The target is a PucR C-terminal helix-turn-helix domain-containing protein from Clostridium.

Target sequence: MLLQSNSYALTQDELTNILSQSVSSKELLNFSKKIIEPIKNYDKENHSELYHTLESYIFYDGNYKKVAEDLFQHENTIRYRIKKIKSILHMEDSNIKFIESTSIALRVLGLLNSN

Starting antibody Fv, numbered sequentially along each chain: VH: QVQLQQSDAELVKPGASVKISCKASGYKKSVATAHWVKQKPEQGLEWIGYIFPFFNFMKYNEKFKGKATLTADKSSSTAYMQLNSLTSEDSAVYFCKMSLADYWGQGTTLTVSS VL: DIVMTQSQKFMSTSLGNRVSVTCKASQNIGYGIAWFQQKPGQSPKTLIYSGDTRASGVPDRFTGSGSGTDFTLTINNVQSEDLAEYFCQQLYSSPYTFGGGTKLEIK

A model of the two together, with the target as the first chain:
């Protein structure tokens, strides 16, 4: 019963490897910073945890229960924080744009920390 | 069954550095967040920081910036904490904790003596 | 930093009694609290997270309550194995600070 694993096709490690070959692109780096820096700035100004919530949310495939467990927070708090991040990024109306943009940005910036 | 195994106790001299490990076993997925906590004898607990290995992001308690460096090896499910420029104030038990497991490592006792 | 205050350092009770361990946050943290049990020479054990959610394997005589700034861990029908120190921790905003602990003694 191998059909579902093959439909996923790319592992998270494979995507990260592809991005690592492209991370020297100024355009990709600039895009990633434009997505992530507003979130980090909000956290700094408001003493909040939106960035950590976003990391967990993307890692757990949008599963609010697992994010709540990871952060030791109520599910409603997680929902509020994700809604706030979408508002900051002006992505309230497109969940797929939100997921794609933030996932790519997090991985790209993570590669820079390794280097 | 998830287990967190920390490296053995360390006895070191002031000014030295030490690297404490925390290995997760029995975990089916990558480790999400690994936290580190300091406990001095008969004292409370202090949060040192966390690392999110998948995104290679670290956040530190300001008190421990420059003292602690958090790293991880995703392929071995192991988190590390290096403590630098050790003084007697760094003598403590250090715990790792991984978020979804609700498990704490057994602790690593660090003794810094002249 | 958010200060977590456990005003009672020590509490004494008898088997079968109900005890309440309190923790006060210096600001509103919603439900962002966890409770830990630590016996001498052992690692902490998670009892409650998200304010009122019991961790796996924790007896239902342990309950968490409160939100905002005032939180309570209640131990019903205290057993001899409940002799321990109890800590709260906020996970709402880093640094994720702990309370000073409350040592429960059983007569």
């Amino acid at each position: 019963m191998l059909l579902q694993s093959n439909s996923y096709a790319l592992t998270q490690d494979e995507l990260t490897n592809i991005l690592s070959q492209s991370v020297s692109s100024k355009e990709l780096l600039n895009f990633s910073k434009k997505i992530i820096e507003p979130i980090k700035n909000y956290d700094k100004e408001n003493h909040s945890e939106l960035y950590h919530t976003l990391e967990s949310y993307i890692f757990y495939d949008g599963n609010y229960k697992k994010v709540a467990e990871d952060l030791f927070q109520h599910e409603n708090t997680i929902r509020y924080r994700i809604k706030k991040i979408k508002s900051i990024l002006h992505m309230e109306d497109s969940n797929i744009k939100f997921i794609e943009s933030t996932s790519i940005a997090l991985r790209v910036l993570g590669l820079l920390n390794s280097n | 069954q998830v287990q967190l195994q920390q490296s053995d106790a360390e006895l070191v001299k002031p000014g030295a550095s030490v690297k404490i490990s925390c290995k997760a076993s029995g975990y089916k997925k990558s480790v999400a967040t690994a936290h580190w906590v300091k406990q001095k004898p008969e004292q409370g607990l202090e949060w040192i920081g966390y690392i999110f290995p998948f995104f290679n992001f670290m956040k530190y308690n300001e008190k421990f910036k420059g003292k602690a460096t958090l790293t991880a090896d995703k392929s071995s499910s192991t988190a590390y904490m290096q403590l630098n420029s050790l003084t007697s104030e760094d003598s403590a038990v250090y715990f790792c904790k991984m978020s979804l497991a609700d498990y704490w490592g057994q602790g690593t006792t660090l003794t810094v003596s002249s | 930093d958010i200060v977590m205050t456990q005003s009672q350092k020590f509490m004494s009770t008898s088997l079968g009694n109900r005890v309440s361990v309190t923790c006060k946050a210096s600001q509103n943290i919603g439900y962002g609290i966890a409770w830990f049990q630590q016996k001498p020479g052992q690692s902490p054990k998670t009892l409650i997270y998200s304010g009122d959610t019991r961790a796996s394997g924790v007896p239902d005589r342990f309950t968490g309550s409160g939100s905002g700034t005032d939180f309570t861990l209640t131990i019903n029908n205290v057993q001899s194995e409940d002799l321990a120190e109890y800590f709260c921790q906020q996970l709402y905003s880093s640094p994720y600070t702990f309370g000073g602990g409350t040592k429960l003694e059983i007569k």

All structures and effects here come from computation, not experiment.

Is binding better with valine in place of light-chain Ser50 and histidine in place of light-chain Ser93?

Prediction: No, it is far worse. In the parent sequence, these serines hydrogen-bond to the target backbone at Gln73 and His47, respectively. The mutant has no reliable modelled pose, so lost bonds and added bulk are only suspects.

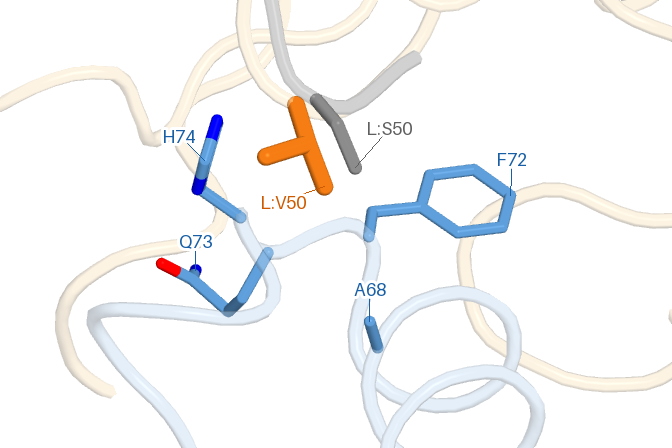
Valine in place of light-chain Ser50, overlaid on the parent pose near target Phe72 and Gln73, with the old side chain gray, the new orange and the target blue. Here and below, any dashes link polar atoms that lie close in one sampled model; the text follows the consensus of the predictions, so the two can differ.

Does valine in place of heavy-chain Phe52 compromise binding?

Prediction: No, binding is about the same. Phenylalanine rests against target His52, Glu55, Ser56 and Phe59, while valine reaches only Glu55. Heavy-chain Tyr50 and Lys59 also lose polar contacts. A new backbone hydrogen bond from heavy-chain Ala32 to target Tyr60 may partly compensate.

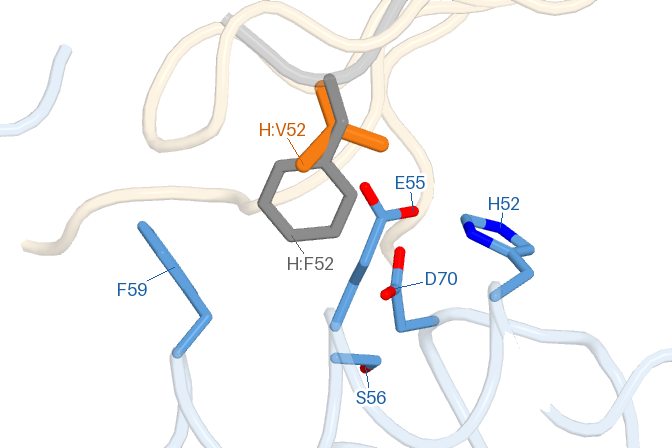
Valine in place of heavy-chain Phe52, near target His52, Glu55 and Phe59.

What happens to binding with tyrosine in place of heavy-chain Phe55?

Prediction: It probably deteriorates. Phenylalanine nestles among target Glu55, Ile58, Leu106 and Arg107. Tyrosine loses Ile58 and Arg107, and neighboring heavy-chain Asn56 lets go of target Gly110. This partly greasy site seems to accommodate the added hydroxyl poorly.

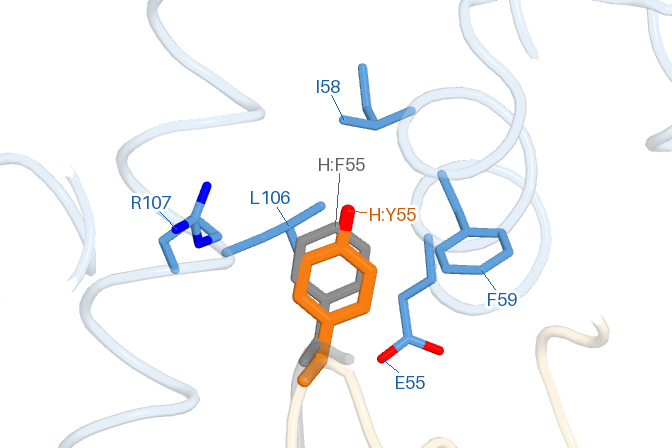
Tyrosine in place of heavy-chain Phe55, near target Ile58, Leu106 and Arg107.

Do tyrosines in place of heavy-chain Phe52 and light-chain Leu91 improve the fit?

Prediction: No, binding worsens greatly, with no dependable pose. Besides altering the Phe52 ring, this mutant enlarges a leucine that lies against target Phe72 and bonds through its backbone to Gln73. Either replacement could cause crowding.

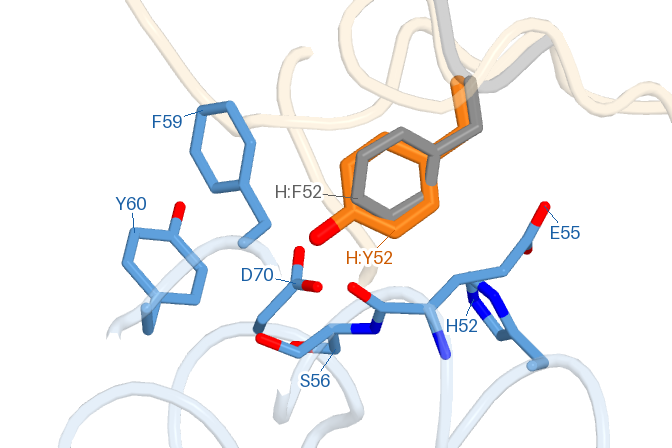
Tyrosine in place of heavy-chain Phe52, overlaid on the parent pose near target His52, Glu55 and Phe59.

How do leucine in place of heavy-chain Phe55 and histidine in place of light-chain Tyr96 affect target engagement?

Prediction: Engagement is probably weaker. Leucine gains a backbone hydrogen bond to target Glu55 but misses Ile58 and Arg107. Histidine keeps tyrosine's hydrogen bond to target Glu49 without its packing. Both smaller side chains cover less of the target, which may explain the decline.

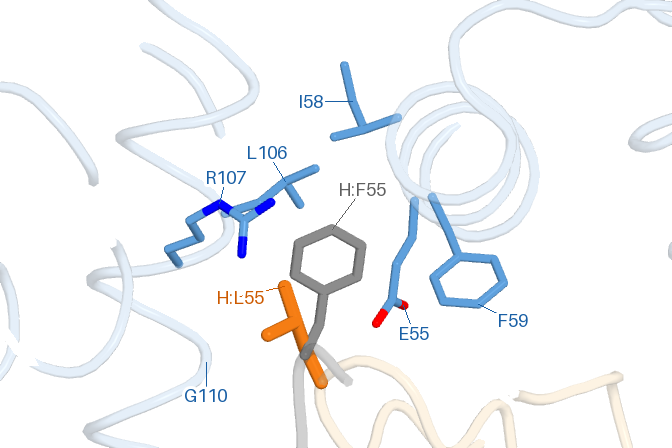
Leucine in place of heavy-chain Phe55, near target Glu55, Ile58 and Leu106.

Is binding better with isoleucine in place of heavy-chain Ala32 and phenylalanine in place of light-chain Ser50?

Prediction: No, it is much worse. Alanine sits against target Phe59 and Tyr60, and serine against Gln73. Neither may have room to grow, though the mutant's pose is too uncertain to tell.

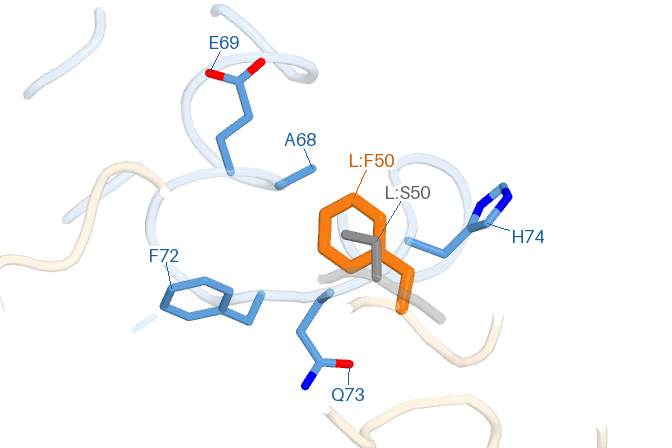
Phenylalanine in place of light-chain Ser50, near target Phe72, Gln73 and His74.

Does proline in place of heavy-chain Ser30 compromise binding?

Prediction: No, it strengthens it, and this mutant becomes the parent sequence. Both residues touch target Phe59, but proline offers a nonpolar ring and may stiffen the CDR-H1 loop. Heavy-chain Thr33 takes over from Tyr50 in hydrogen-bonding to target His52, while heavy-chain Asn56 loses its bond to target Ser114.

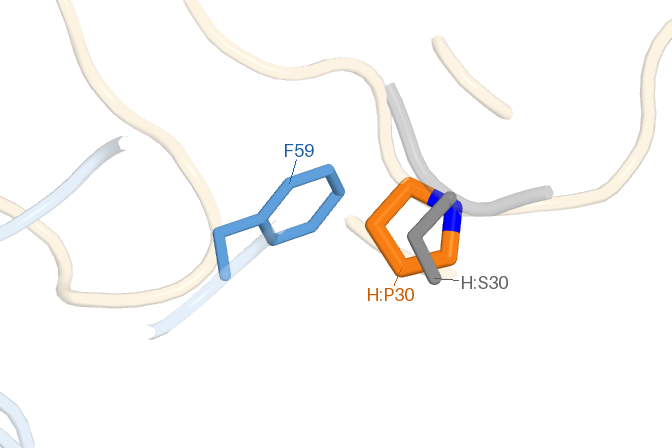
Proline in place of heavy-chain Ser30, beside target Phe59.

What happens with alanine in place of heavy-chain Phe55 and tyrosine in place of light-chain Ser94?

Prediction: Binding probably deteriorates sharply, and no convincing pose emerges. Alanine removes the ring lying against target Ile58 and Leu106, while tyrosine displaces a small hydrogen-bond partner of target Glu49. Their effects cannot be separated.

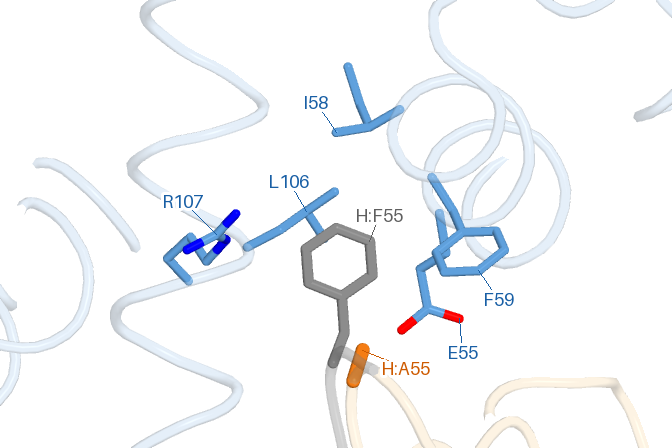
Alanine in place of heavy-chain Phe55, near target Ile58, Leu106 and Arg107.

Does lysine in place of heavy-chain Phe55 improve complementarity?

Prediction: No, binding is far worse, and the pose is unresolved. Although target Glu55 is nearby, so are positively charged Arg107 and nonpolar Ile58 and Leu106. A flexible, charged chain is presumably a poor substitute for a hydrophobic ring here.

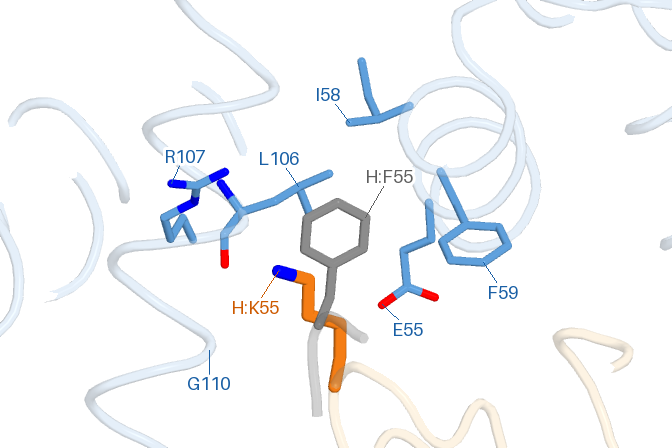
Lysine in place of heavy-chain Phe55, near target Glu55, Leu106 and Arg107.

What do isoleucine in place of heavy-chain Phe54 and arginine in place of light-chain Ser94 mean for engagement?

Prediction: Probably much weaker engagement, with no trustworthy pose. The parent's Phe54 meets target Phe59 ring to ring, and Ser94 hydrogen-bonds to Glu49. Arginine could in principle pair with that glutamate, but any benefit is invisible in this combination.

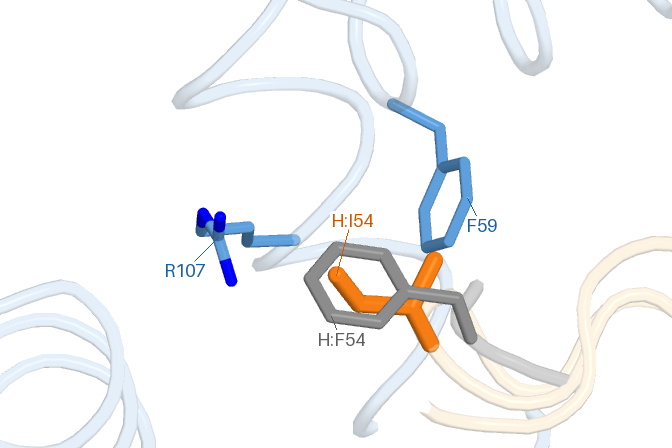
Isoleucine in place of heavy-chain Phe54, near target Phe59 and Arg107.

Is binding better with glutamine in place of heavy-chain Asn56 and tryptophan in place of heavy-chain Phe57?

Prediction: No, it is far worse. Asparagine contacts target Gly110 and bonds to the Asn113 backbone, while phenylalanine leans on Tyr51 and Glu55. Enlarging both may overfill this stretch of CDR-H2, but there is no firm pose to check.

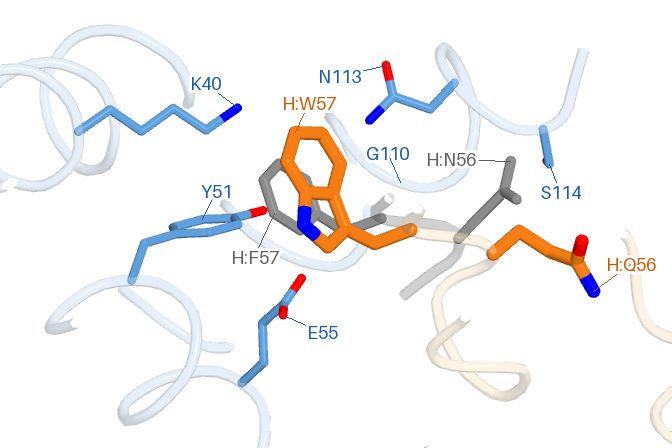
Glutamine and tryptophan in place of heavy-chain Asn56 and Phe57, near target Tyr51, Glu55 and Asn113.

Do asparagine in place of heavy-chain Lys59 and phenylalanine in place of light-chain Ser50 compromise binding?

Prediction: Yes, severely, leaving the pose uncertain. Neutral asparagine cannot reproduce lysine's salt bridge to target Glu49, and phenylalanine lacks the hydroxyl that reaches the target backbone at Gln73 and His74. Either loss could matter.

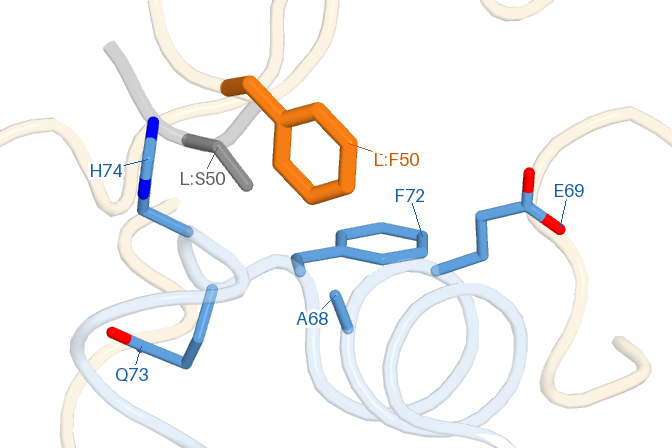
Phenylalanine in place of light-chain Ser50, near target Glu69, Gln73 and His74.

What happens with tyrosine in place of heavy-chain Leu100 and glutamine in place of light-chain Tyr92?

Prediction: Binding probably improves, and both replacements enter the parent sequence. Leucine has no consistent target contact, whereas tyrosine reaches from CDR-H3 to target Tyr60. Light-chain position 92 only grazes the target either way, and heavy-chain Asn56 regains its bond to target Ser114. The aromatic contact is a plausible cause, though it is not tested alone.

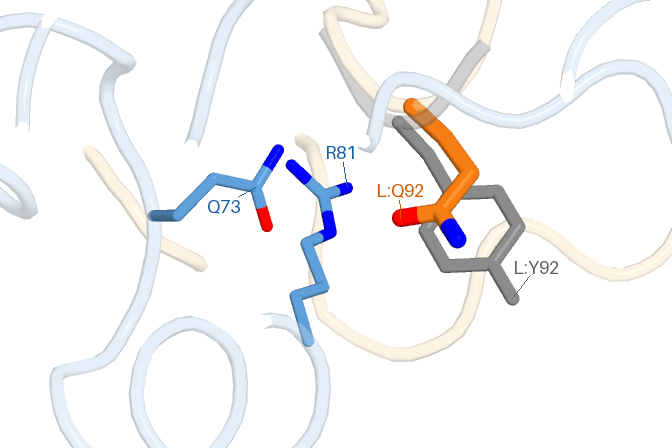
Glutamine in place of light-chain Tyr92, near target Gln73 and Arg81.

Do tyrosine in place of heavy-chain Lys59 and asparagine in place of light-chain Tyr49 improve the fit?

Prediction: No, binding worsens greatly. The salt bridge to target Glu49 disappears, and the new tyrosine finds no lasting partner. At the light-chain framework position, asparagine still touches target Phe72 but loses Glu69. Hydrogen bonds to target Asp70 and His74 also go, so the damage may be shared.

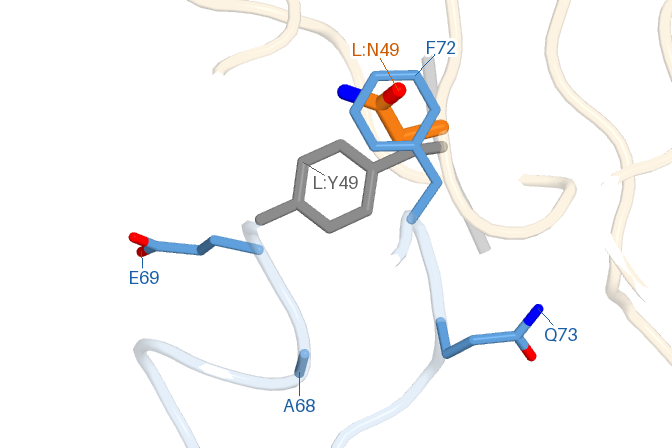
Asparagine in place of light-chain Tyr49, near target Glu69 and Phe72.

How do serine in place of heavy-chain Phe57 and glycine in place of light-chain Ser50 affect engagement?

Prediction: Engagement is probably stronger, and both are carried forward. Serine trades packing against target Tyr51 for a hydrogen bond to Glu55. Glycine gives up Gln73 and His74 but keeps the backbone-to-backbone bond with target Phe72. Heavy-chain Phe52 now meets target His52, and light-chain Thr46 meets Phe72, suggesting that less bulk lets the surfaces settle together.

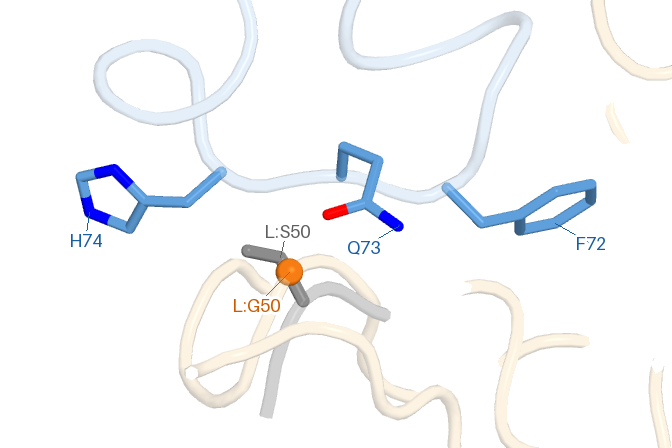
Glycine in place of light-chain Ser50, beside target Phe72, Gln73 and His74.

Is binding better with leucine in place of heavy-chain Phe55 and aspartate in place of heavy-chain Asn56?

Prediction: No, it is worse. Leucine again misses target Ile58 and Arg107, despite a new backbone bond to Asn113. Asparagine's hydrogen bonds to the target backbone at Gly110 and Asn113 vanish, perhaps because aspartate has no side-chain hydrogen to donate.

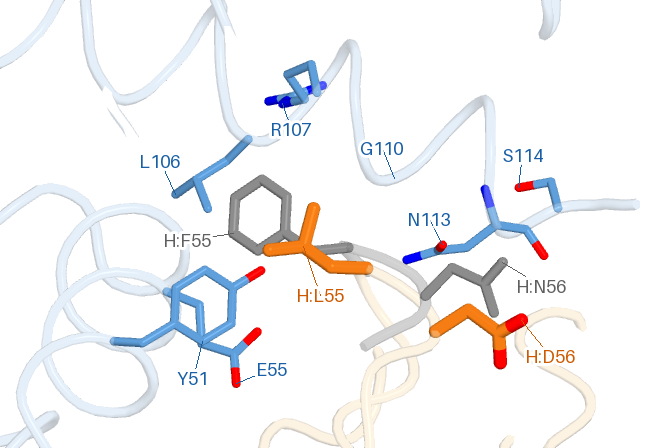
Leucine and aspartate in place of heavy-chain Phe55 and Asn56, near target Leu106, Gly110 and Asn113.

Do tyrosine in place of heavy-chain Phe55 and serine in place of heavy-chain Asn56 compromise binding?

Prediction: Yes, binding suffers. Tyrosine loses target Ile58 and Arg107, as it does alone. Serine merely brushes target Gly110 and Asn113, apparently too short for asparagine's bonds, and heavy-chain Thr33 loses hydrogen bonds to target His52 and Asp70.

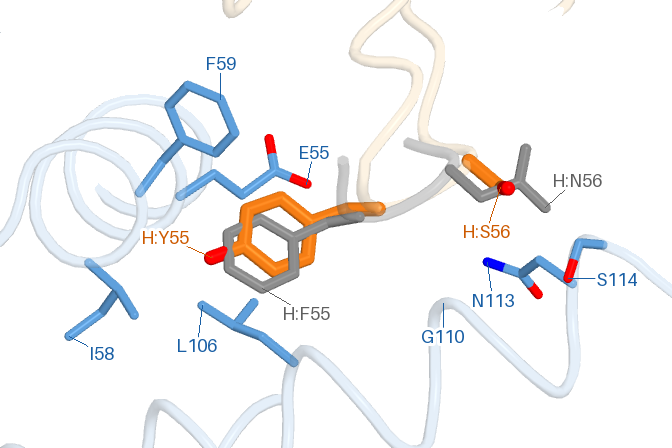
Tyrosine and serine in place of heavy-chain Phe55 and Asn56, near target Leu106, Gly110 and Asn113.

The best design carries heavy-chain Pro30, Ser57 and Tyr100 with light-chain Gly50 and Gln92. It is confidently modelled and predicted to bind far better than the start.

Final sequence: VH: QVQLQQSDAELVKPGASVKISCKASGYKKPVATAHWVKQKPEQGLEWIGYIFPFFNSMKYNEKFKGKATLTADKSSSTAYMQLNSLTSEDSAVYFCKMSYADYWGQGTTLTVSS VL: DIVMTQSQKFMSTSLGNRVSVTCKASQNIGYGIAWFQQKPGQSPKTLIYGGDTRASGVPDRFTGSGSGTDFTLTINNVQSEDLAEYFCQQLQSSPYTFGGGTKLEIK

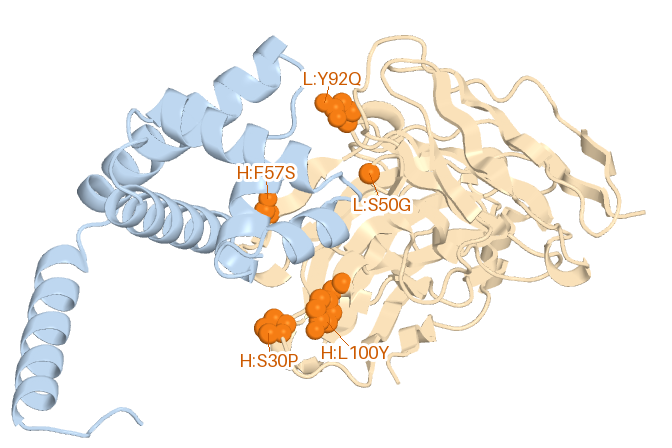
The final complex, with the target pale blue, the binder pale orange and the changed side chains as orange spheres.

The predictions favor phenylalanine at heavy-chain 55, against target Ile58, Leu106 and Arg107. Tyrosine and lysine each fare worse alone, as do mutants containing leucine or alanine. Target Phe59 and Tyr60 suit nonpolar and aromatic partners, here heavy-chain Pro30, Ala32, Phe54 and Tyr100, while heavy-chain 52 tolerates valine. Target Phe72 is surrounded by residues including light-chain Tyr49 and Leu91.

Polar contacts complete the modelled interface: heavy-chain Asn56 bonds to the target backbone, Thr33 to target His52 and Asp70, and heavy-chain Lys59 joins light-chain Ser94 and Tyr96 at target Glu49. Although the evidence comes from paired replacements, the predictions favor preserving these partners, keeping heavy-chain 57 and light-chain 50 small, and avoiding extra bulk beside the target's Phe72 to His74 loop.